The surface that this nanobody covers on an ester cyclase from Microbacteriaceae brings together a strand, a neighboring helix and the loop that follows it, with further strand residues to one side. Aliphatic and aromatic side chains lie there among charged ones and accessible backbone groups.

The target sequence is: MSDEENFELVRRFNQVPGKDLSVLDELVAPDFVVHGGNGLEVRGRESWRQFLLTAGEQFQGEDVESGIDELIGNGDLVAERWWIRTPVGIRRGITLHRVADGKLQEDWVVFEDIPADGATPPAAAS

The starting nanobody (VHH) sequence is: QVQLVESGGGLVQPGGSLRLSCAASGIFDNILLSGWYRQAPGKQRELVARSNFFGATKYADSVKGRFTISRDNDKSTVYLQMNSLKPEDTAVYYCNIHTYSREENTFEESWGQGTQVTVSS

Here is the predicted structure of the unmutated complex.
């Protein structure tokens, strides 16, 4: 797939939390793996769906905003620099996505958390 | 299987403080969601405080500013600091923890047995 096709896949993936989770069947492989940092590793699309329903609640609700500051493609890889703003603060991170067969196969995530009282994020989408 | 050991309840005078502890043990790598619920006699169980893996917290309006949820990852223990206690805080308090085990690729919700908090004038 082209870099732009891979970028669109990543953009759609970022819109899934708080929405219709059945779209994951189109976006990620059955054996999708997320390496989330701090020892988090979620294996399988169904396990990722369960993760979004439980620990991913900060990605849900009307008071959550998010944005992508940068997408860089190289072959099957997409590097994404992103942020999420919630009532309690801002998370900024980088994810490396591996794509194959039109679907996300594997994510490696690193991030930092910035408390609300100490941070103003860059302007981004709403 | 994840097991929870709650402690820190008891009898206290109005205006006093208690610290509840909930130690999780068993096979897991992460505590994804942790919280405290309470149930007074004849009432429905209600959320008191909750914290997710990313540090976001939620509190019942009746306890905001008085109660603080926290945790110690090294000890796999979740705490509820309860200050300025009132008679209406009297209830059985339950720890609720969602864990993930990478090795088993499993999610597990666990509840504590409950610990009584009594605030009497």
């Amino acid at each position: 797939m082209s870099d732009e096709e891979n970028f669109e896949l990543v953009r759609r993936f970022n819109q899934v939390p708080g929405k219709d989770l059945s779209v994951l069947d189109e976006l990620v492989a059955p054996d999708f793996v997320v390496h989330g940092g701090n020892g988090l590793e979620v294996r399988g699309r169904e396990s990722w769906r369960q993760f979004l329903l439980t620990a991913g609640e900060q990605f849900q609700g009307e008071d959550v905003e998010s944005g992508i500051d940068e997408l860089i493609g190289n072959g099957d890889l997409v590097a994404e620099r992103w942020w999420i703003r919630t009532p309690v603060g801002i998370r900024r991170g980088i994810t490396l996505h591996r794509v194959a067969d039109g679907k996300l196969q594997e994510d490696w995530v690193v991030f930092e958390d910035i408390p609300a009282d100490g941070a103003t994020p860059p302007a981004a989408a709403s | 299987q994840v097991q929870l050991v709650e402690s820190g309840g008891g009898l206290v005078q109005p205006g006093g403080s208690l610290r509840l502890s909930c130690a999780a043990s068993g096979i897991f790598d992460n505590i994804l969601l942790s919280g405290w619920y309470r149930q007074a006699p004849g009432k429905q169980r209600e959320l008191v405080a909750r914290s997710n893996f990313f540090g976001a917290t939620k509190y019942a309006d009746s306890v905001k500013g008085r109660f603080t949820i926290s945790r110690d990852n090294d000890k796999s223990t979740v705490y509820l600091q309860m200050n300025s206690l009132k008679p209406e805080d009297t209830a059985v308090y339950y720890c609720n923890i969602h864990t993930y085990s990478r090795e088993e690729n499993t999610f597990e919700e666990s509840w504590g047995q409950g610990t009584q908090v009594t605030v009497s004038s």

All structures and binding outcomes described here come from computational prediction, and none is a measurement. Residues are numbered sequentially along each chain, without an antibody numbering scheme.

At the start, L32 in the binder's CDR1 rests on target F51. In CDR2, R50 forms a salt bridge with target E57, F53 lies against L40, and F54 meets F51, F59, R91 and F111. In CDR3, Y100, R102 and N105 hydrogen-bond to the target backbone between G39 and R43, while F107 covers the helix. Each variant is built on the running best, initially this design.

The CDR1 replacement L32P is predicted to impair binding. Leucine lies against target F51, whereas the proline variant cannot be placed reliably on the target. Proline offers less nonpolar reach and restricts the backbone, and either effect could be responsible. L32 stays.

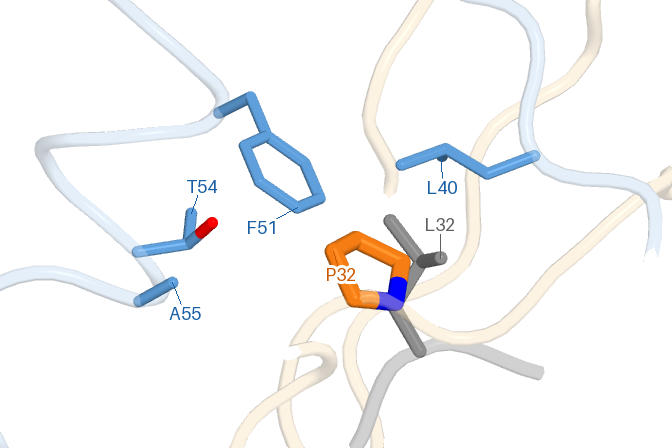
L32P near target L40, F51, T54 and A55, with the old side chain in gray, the new one in orange and target residues in blue. Only one of the repeated predictions is pictured each time, with dashes for its possible hydrogen bonds; only those that persist from model to model count as bonds in the text.

With F53D, in CDR2, predicted affinity rises. The ring's contact with target L40 gives way to a marginal approach of aspartate to R91, where opposite charges may help. Binder F54 also trades target F51 and F59 for I90 and D113, and binder Y100 takes up L40, so the benefit may lie partly in repacking. This variant becomes the running best.

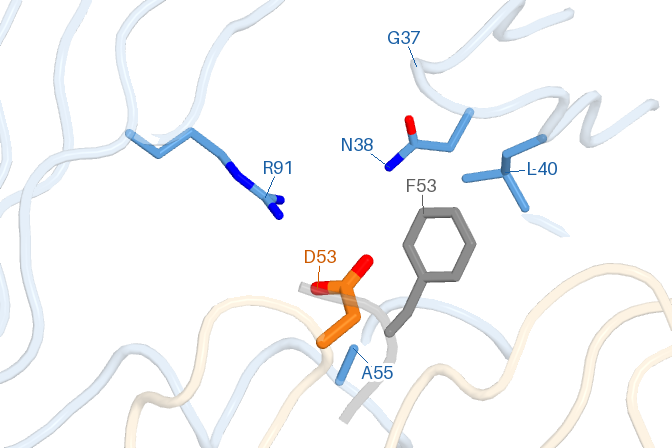
F53D with target N38, L40, A55 and R91.

G55L, also in CDR2, is predicted to be damaging. Glycine only grazes target V88, and with leucine no dependable binding arrangement emerges. The loop may lack room for a branched side chain or need a backbone shape that glycine adopts easily. Glycine is retained.

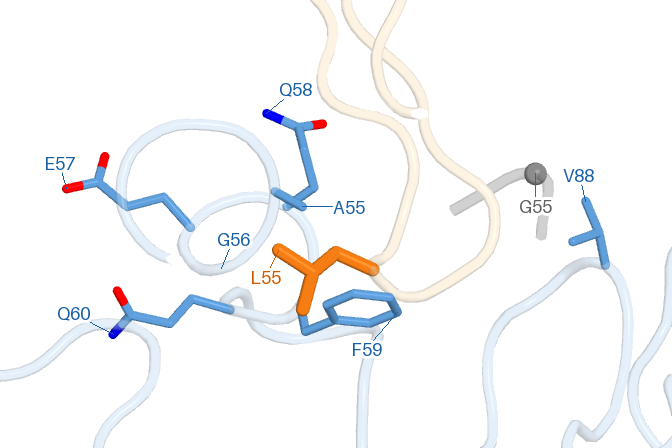
G55L laid onto the earlier design's pose, beside target residues A55 to Q60 and V88.

The CDR3 variant R102Q is predicted to bind more weakly. Arginine lies along target G39 and E41, while glutamine keeps only E41. The shorter reach and the loss of positive charge beside a glutamate are both plausible costs, and the replacement is dropped.

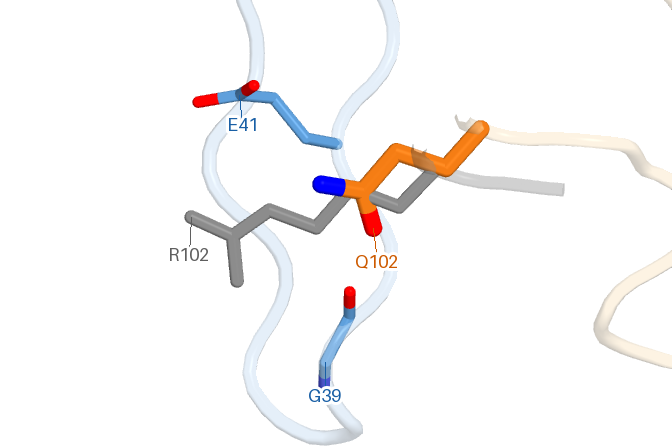
R102Q beside target G39 and E41.

Nearby in CDR3, E104I is predicted to diminish binding. Glutamate just brushes target R43, and isoleucine finds no lasting partner, although binder F54 regains target F59. Exchanging a loose charge attraction for an exposed nonpolar group may account for the result, but the contacts say little. E104 remains.

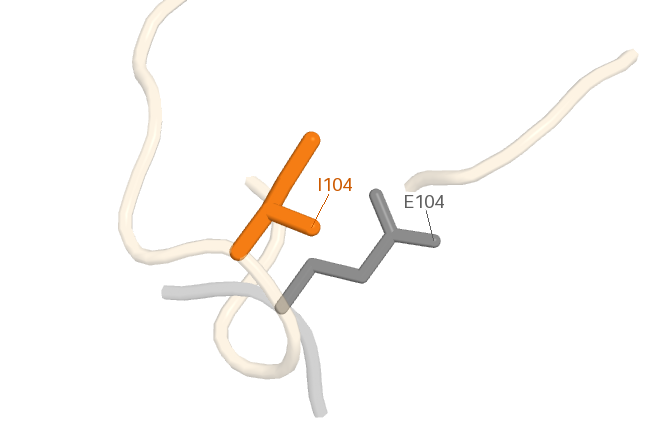
E104I, with no target residue close enough to be drawn.

Combining N52I in CDR2 with Y100K and N105Q in CDR3 is predicted to impair binding. I52 adds target F59 to the existing contact with Q58. K100 preserves the contact with target L40 and the hydrogen bond to the E41 backbone, but loses tyrosine's packing against E41 and V42. Q105 still touches target R43 but no longer bonds to its backbone, and its own backbone bonds to S47.

The binder shifts, forming CDR2 hydrogen bonds to target T86 and Q58, while binder R102 leaves target E41. A looser fit along the strand may outweigh the gains, though no single replacement can be blamed. None is kept.

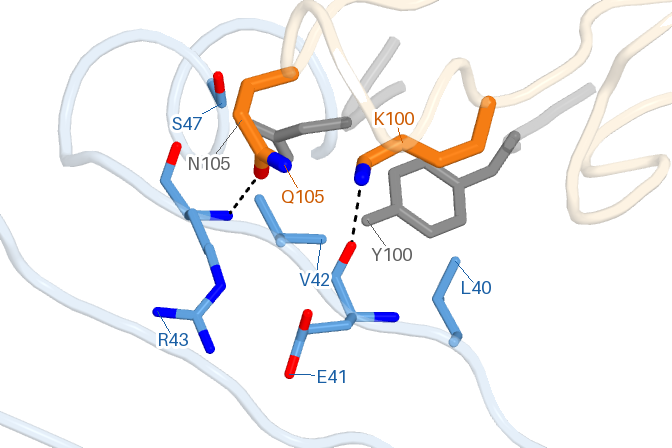
Y100K and N105Q with target L40, E41, V42, R43 and S47.

When R50Y and G55P in CDR2 accompany H98W in CDR3, predicted affinity falls. In the running best, R50 and G55 lie at the edge of contact with target E57 and V88 respectively, and H98 rests on T54. The variant has no trustworthy placement, so the effects of lost charge, a stiffened loop and added bulk cannot be separated. It is set aside.

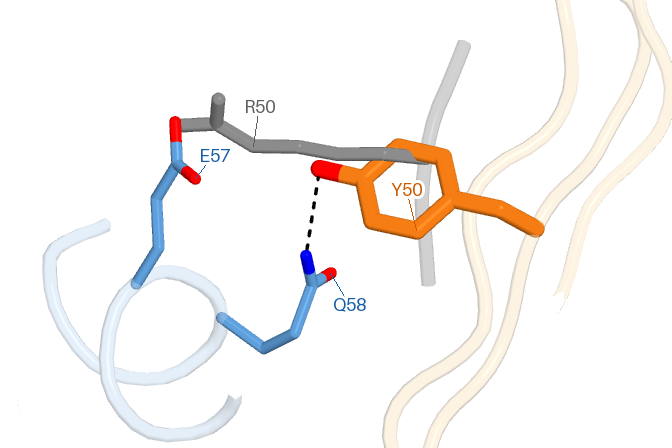
R50Y near target E57 and Q58.

Y100R, in CDR3, is predicted to be severely damaging. Tyrosine spreads over target L40, E41 and V42 and hydrogen-bonds to the E41 backbone, whereas with arginine the binder's position becomes uncertain. Although E41 is acidic, the nonpolar side chains flanking it probably suit a ring much better than a flexible, charged group. The running best is unchanged.

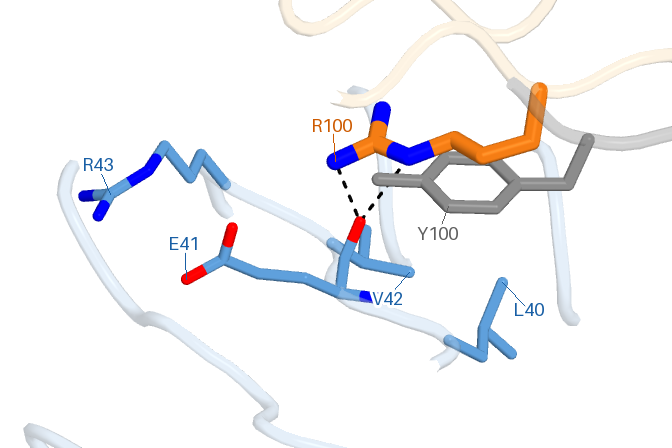
Y100R with target L40, E41, V42 and R43.

Together, N30V in CDR1, D53Y in CDR2 and R102S in CDR3 are predicted to boost binding greatly. V30 exchanges asparagine's hydrogen bond to the target N38 backbone for nonpolar contact with L40 and F51. Where aspartate scarcely reaches the target, Y53 lies against F51 and A55 and bonds through its own backbone to R91. S102 gives up packing against target G39, but stays on E41 and hydrogen-bonds to its backbone.

The binder settles differently, bringing its N52 and F54 onto target A55 and away from Q58, I90 and R91. Better burial of the hydrophobic patch, supported by a short polar link to the strand, is a reasonable explanation, but the credit belongs to the combination. All three replacements enter the running best.

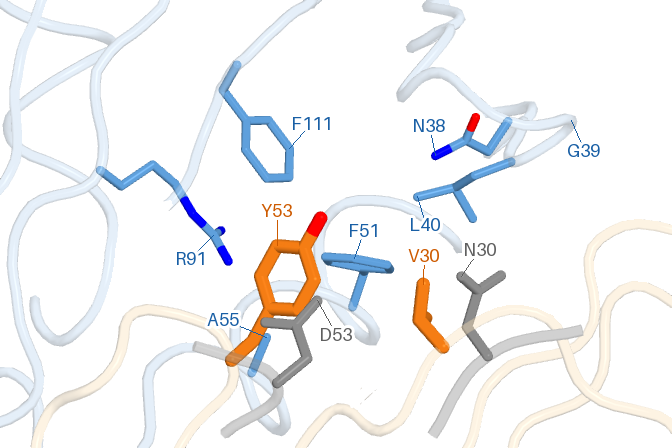
D53Y and N30V among target N38, L40, F51, A55, R91 and F111.

K58H, in CDR2, is predicted to be tolerated, with binding essentially unchanged. Lysine leans on target Q58, and histidine makes no persistent contact, which suggests that this interaction contributes little. The running best keeps lysine.

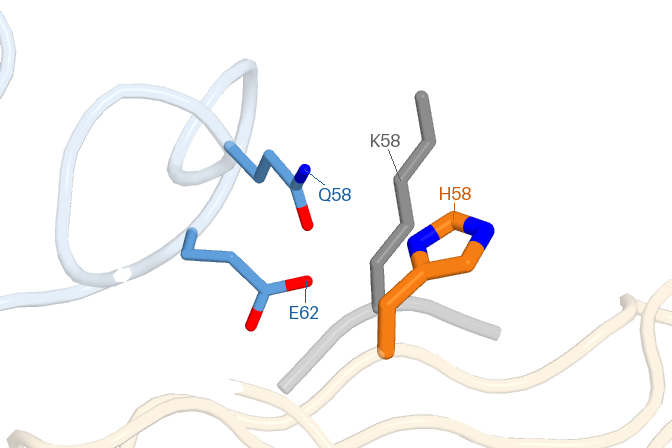
K58H near target Q58 and E62.

The CDR3 replacement S102E is predicted to diminish binding. Glutamate still touches target E41, but loses serine's hydrogen bond to the backbone and brings like charges together. Binder N105 and F107 gain contacts, while binder L32, Y53 and F54 lose packing around target A55 and G56. Repulsion and the missing bond are likely causes, and serine stays.

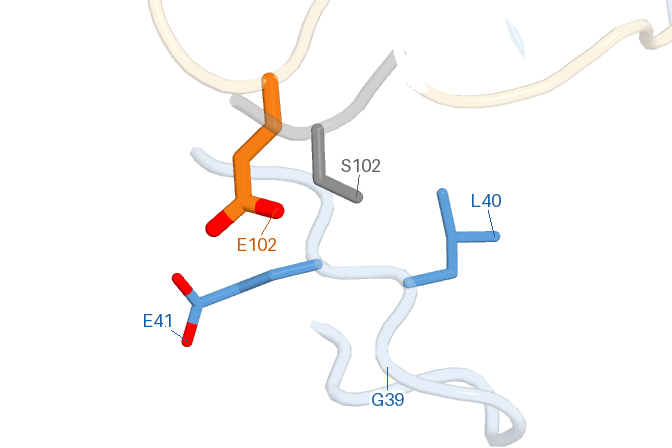
S102E beside target G39, L40 and E41.

The CDR3 variant Y100F is predicted to bind more tightly. Removing the hydroxyl ends the hydrogen bond to the target E41 backbone, yet the ring remains on L40, V42 and F51. Binder Y53 and N105 gain bonds to the backbone of target A55 and R43 respectively, as binder L32 and N52 release A55.

A hydroxyl must shed water to enter an interface, and its hydrogen bond here may not repay that cost. The adjustments elsewhere could also contribute. F100 is carried forward.

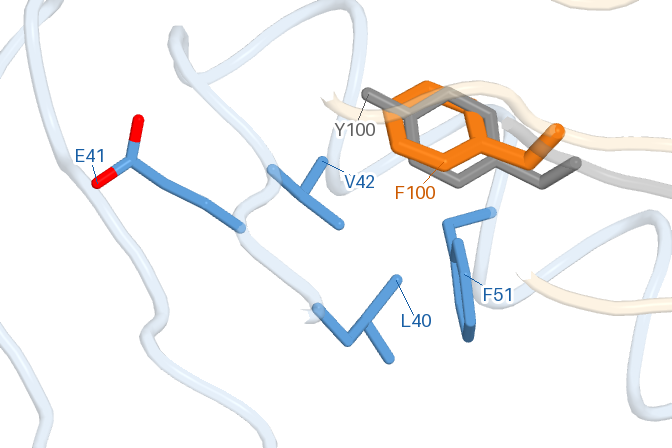
Y100F with target L40, E41, V42 and F51.

D29E, in CDR1, leaves predicted affinity about level. The longer side chain turns glancing approaches to target G39 and L40 into fuller contact, and binder L32 returns to target A55. These additions bring no evident benefit, perhaps because an acidic group is a poor cover for nonpolar surface. D29 is retained.

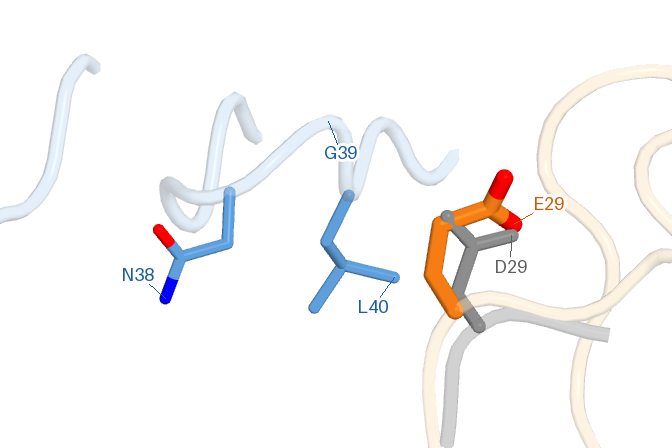
D29E near target N38, G39 and L40.

The combination of Y53F and G55R in CDR2 with F100Y in CDR3 is predicted to be damaging. F53 keeps its hold on target A55 and adds F51 and F111, but a bond from its backbone replaces tyrosine's side-chain bond to R91. R55 reaches much farther than glycine, making hydrogen bonds with target T86 and V88 and a salt bridge with D113. Y100 restores the bond to the target E41 backbone.

The binder moves, with its L32 and N52 gaining target A55 and its N105 losing R43. Reversing the favorable Y100F step may explain part of the decline, although the replacements are not separated here. Despite the new salt bridge, the variant is not kept.

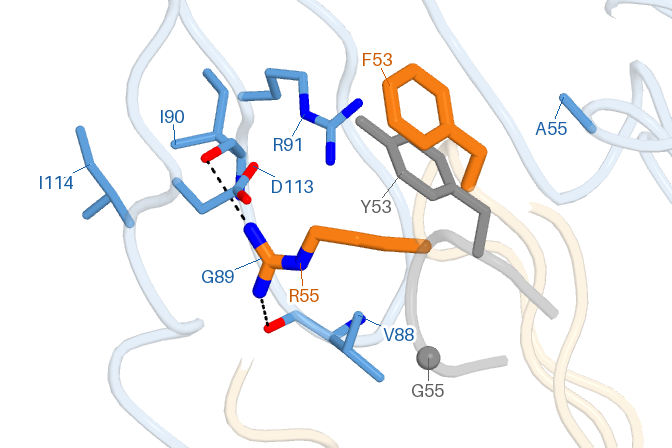
Y53F and G55R with target A55, V88, R91 and D113.

With F100W, in CDR3, predicted affinity falls sharply. Tryptophan retains target L40, V42 and F51, reaches S47 and hydrogen-bonds to the E41 backbone, while binder F107 loses S47. The larger ring may crowd its neighbor, but the contacts alone do not explain so large a loss. Phenylalanine stays.

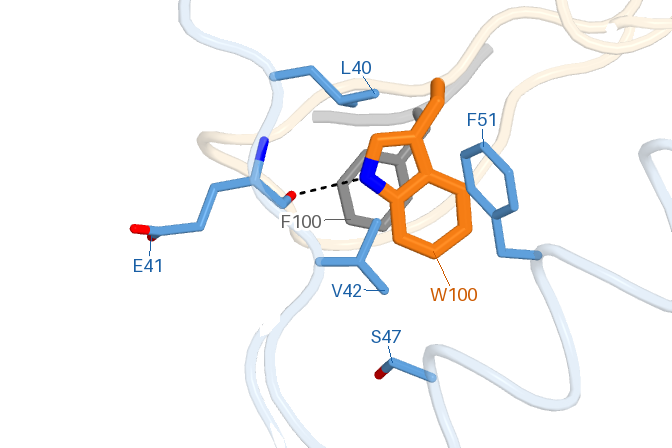
F100W among target L40, E41, V42, S47 and F51.

Y53K, in CDR2, is predicted to impair binding severely. Tyrosine both packs and hydrogen-bonds with target A55 and R91, whereas lysine gives up these interactions and puts a positive charge near R91. Binder L33 and N52 also lose contacts with target E57, and binder F54 leaves A55. Repulsion and the missing ring probably outweigh the packing gained by binder H98 and F100. Y53 remains.

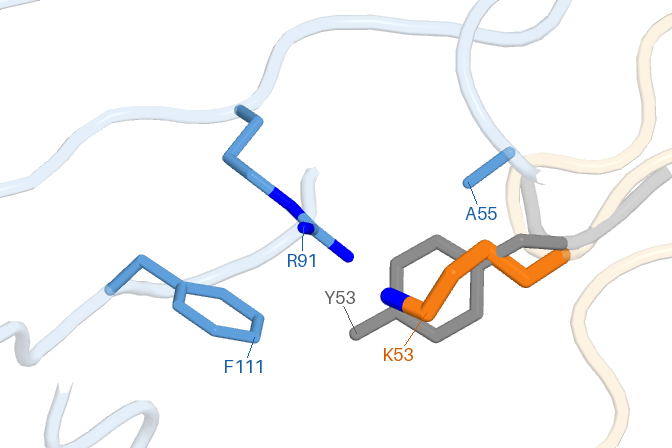
Y53K beside target A55, R91 and F111.

The best design overall carries N30V, F53Y, Y100F and R102S relative to the start. It is predicted to bind much more tightly than the starting nanobody, and its interface is modelled with confidence.

Its sequence is: QVQLVESGGGLVQPGGSLRLSCAASGIFDVILLSGWYRQAPGKQRELVARSNYFGATKYADSVKGRFTISRDNDKSTVYLQMNSLKPEDTAVYYCNIHTFSSEENTFEESWGQGTQVTVSS

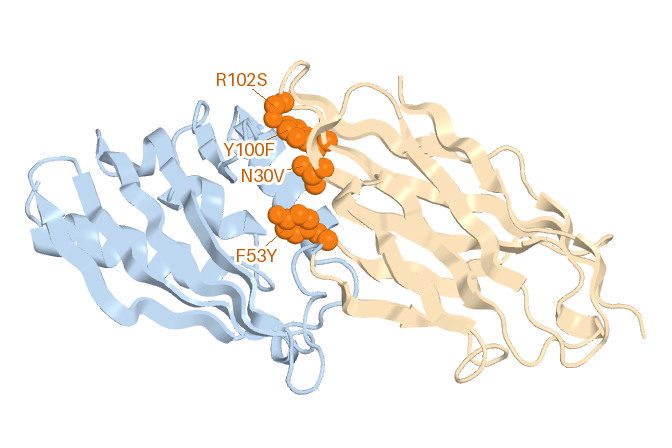
The whole final complex, with the target in pale blue, the binder in pale orange and the side chains that differ from the start as orange spheres.

The predictions favor a binder that covers target L40, V42 and F51 with a nonpolar ring of moderate size. At binder position 100, phenylalanine does better than tyrosine, while tryptophan and arginine are strongly disfavored. Binder L32 and F107 extend this cover over the helix. Along the target's G39 to R43 backbone, the small polar side chains of binder S102 and N105 supply hydrogen bonds. Binder V30, Y53 and S102 are favored as a set, with Y53 bridging target A55 and R91, supported by binder F54 alongside and by the salt bridge from binder R50 to target E57.

The predictions argue against positive charge at binder position 53, near target R91, and negative charge at binder position 102, near target E41. They also favor keeping glycine at binder position 55 and avoiding proline at 32 and isoleucine at 104. On this surface, suitable size and charge are better guides to predicted binding than an added contact or hydrogen bond.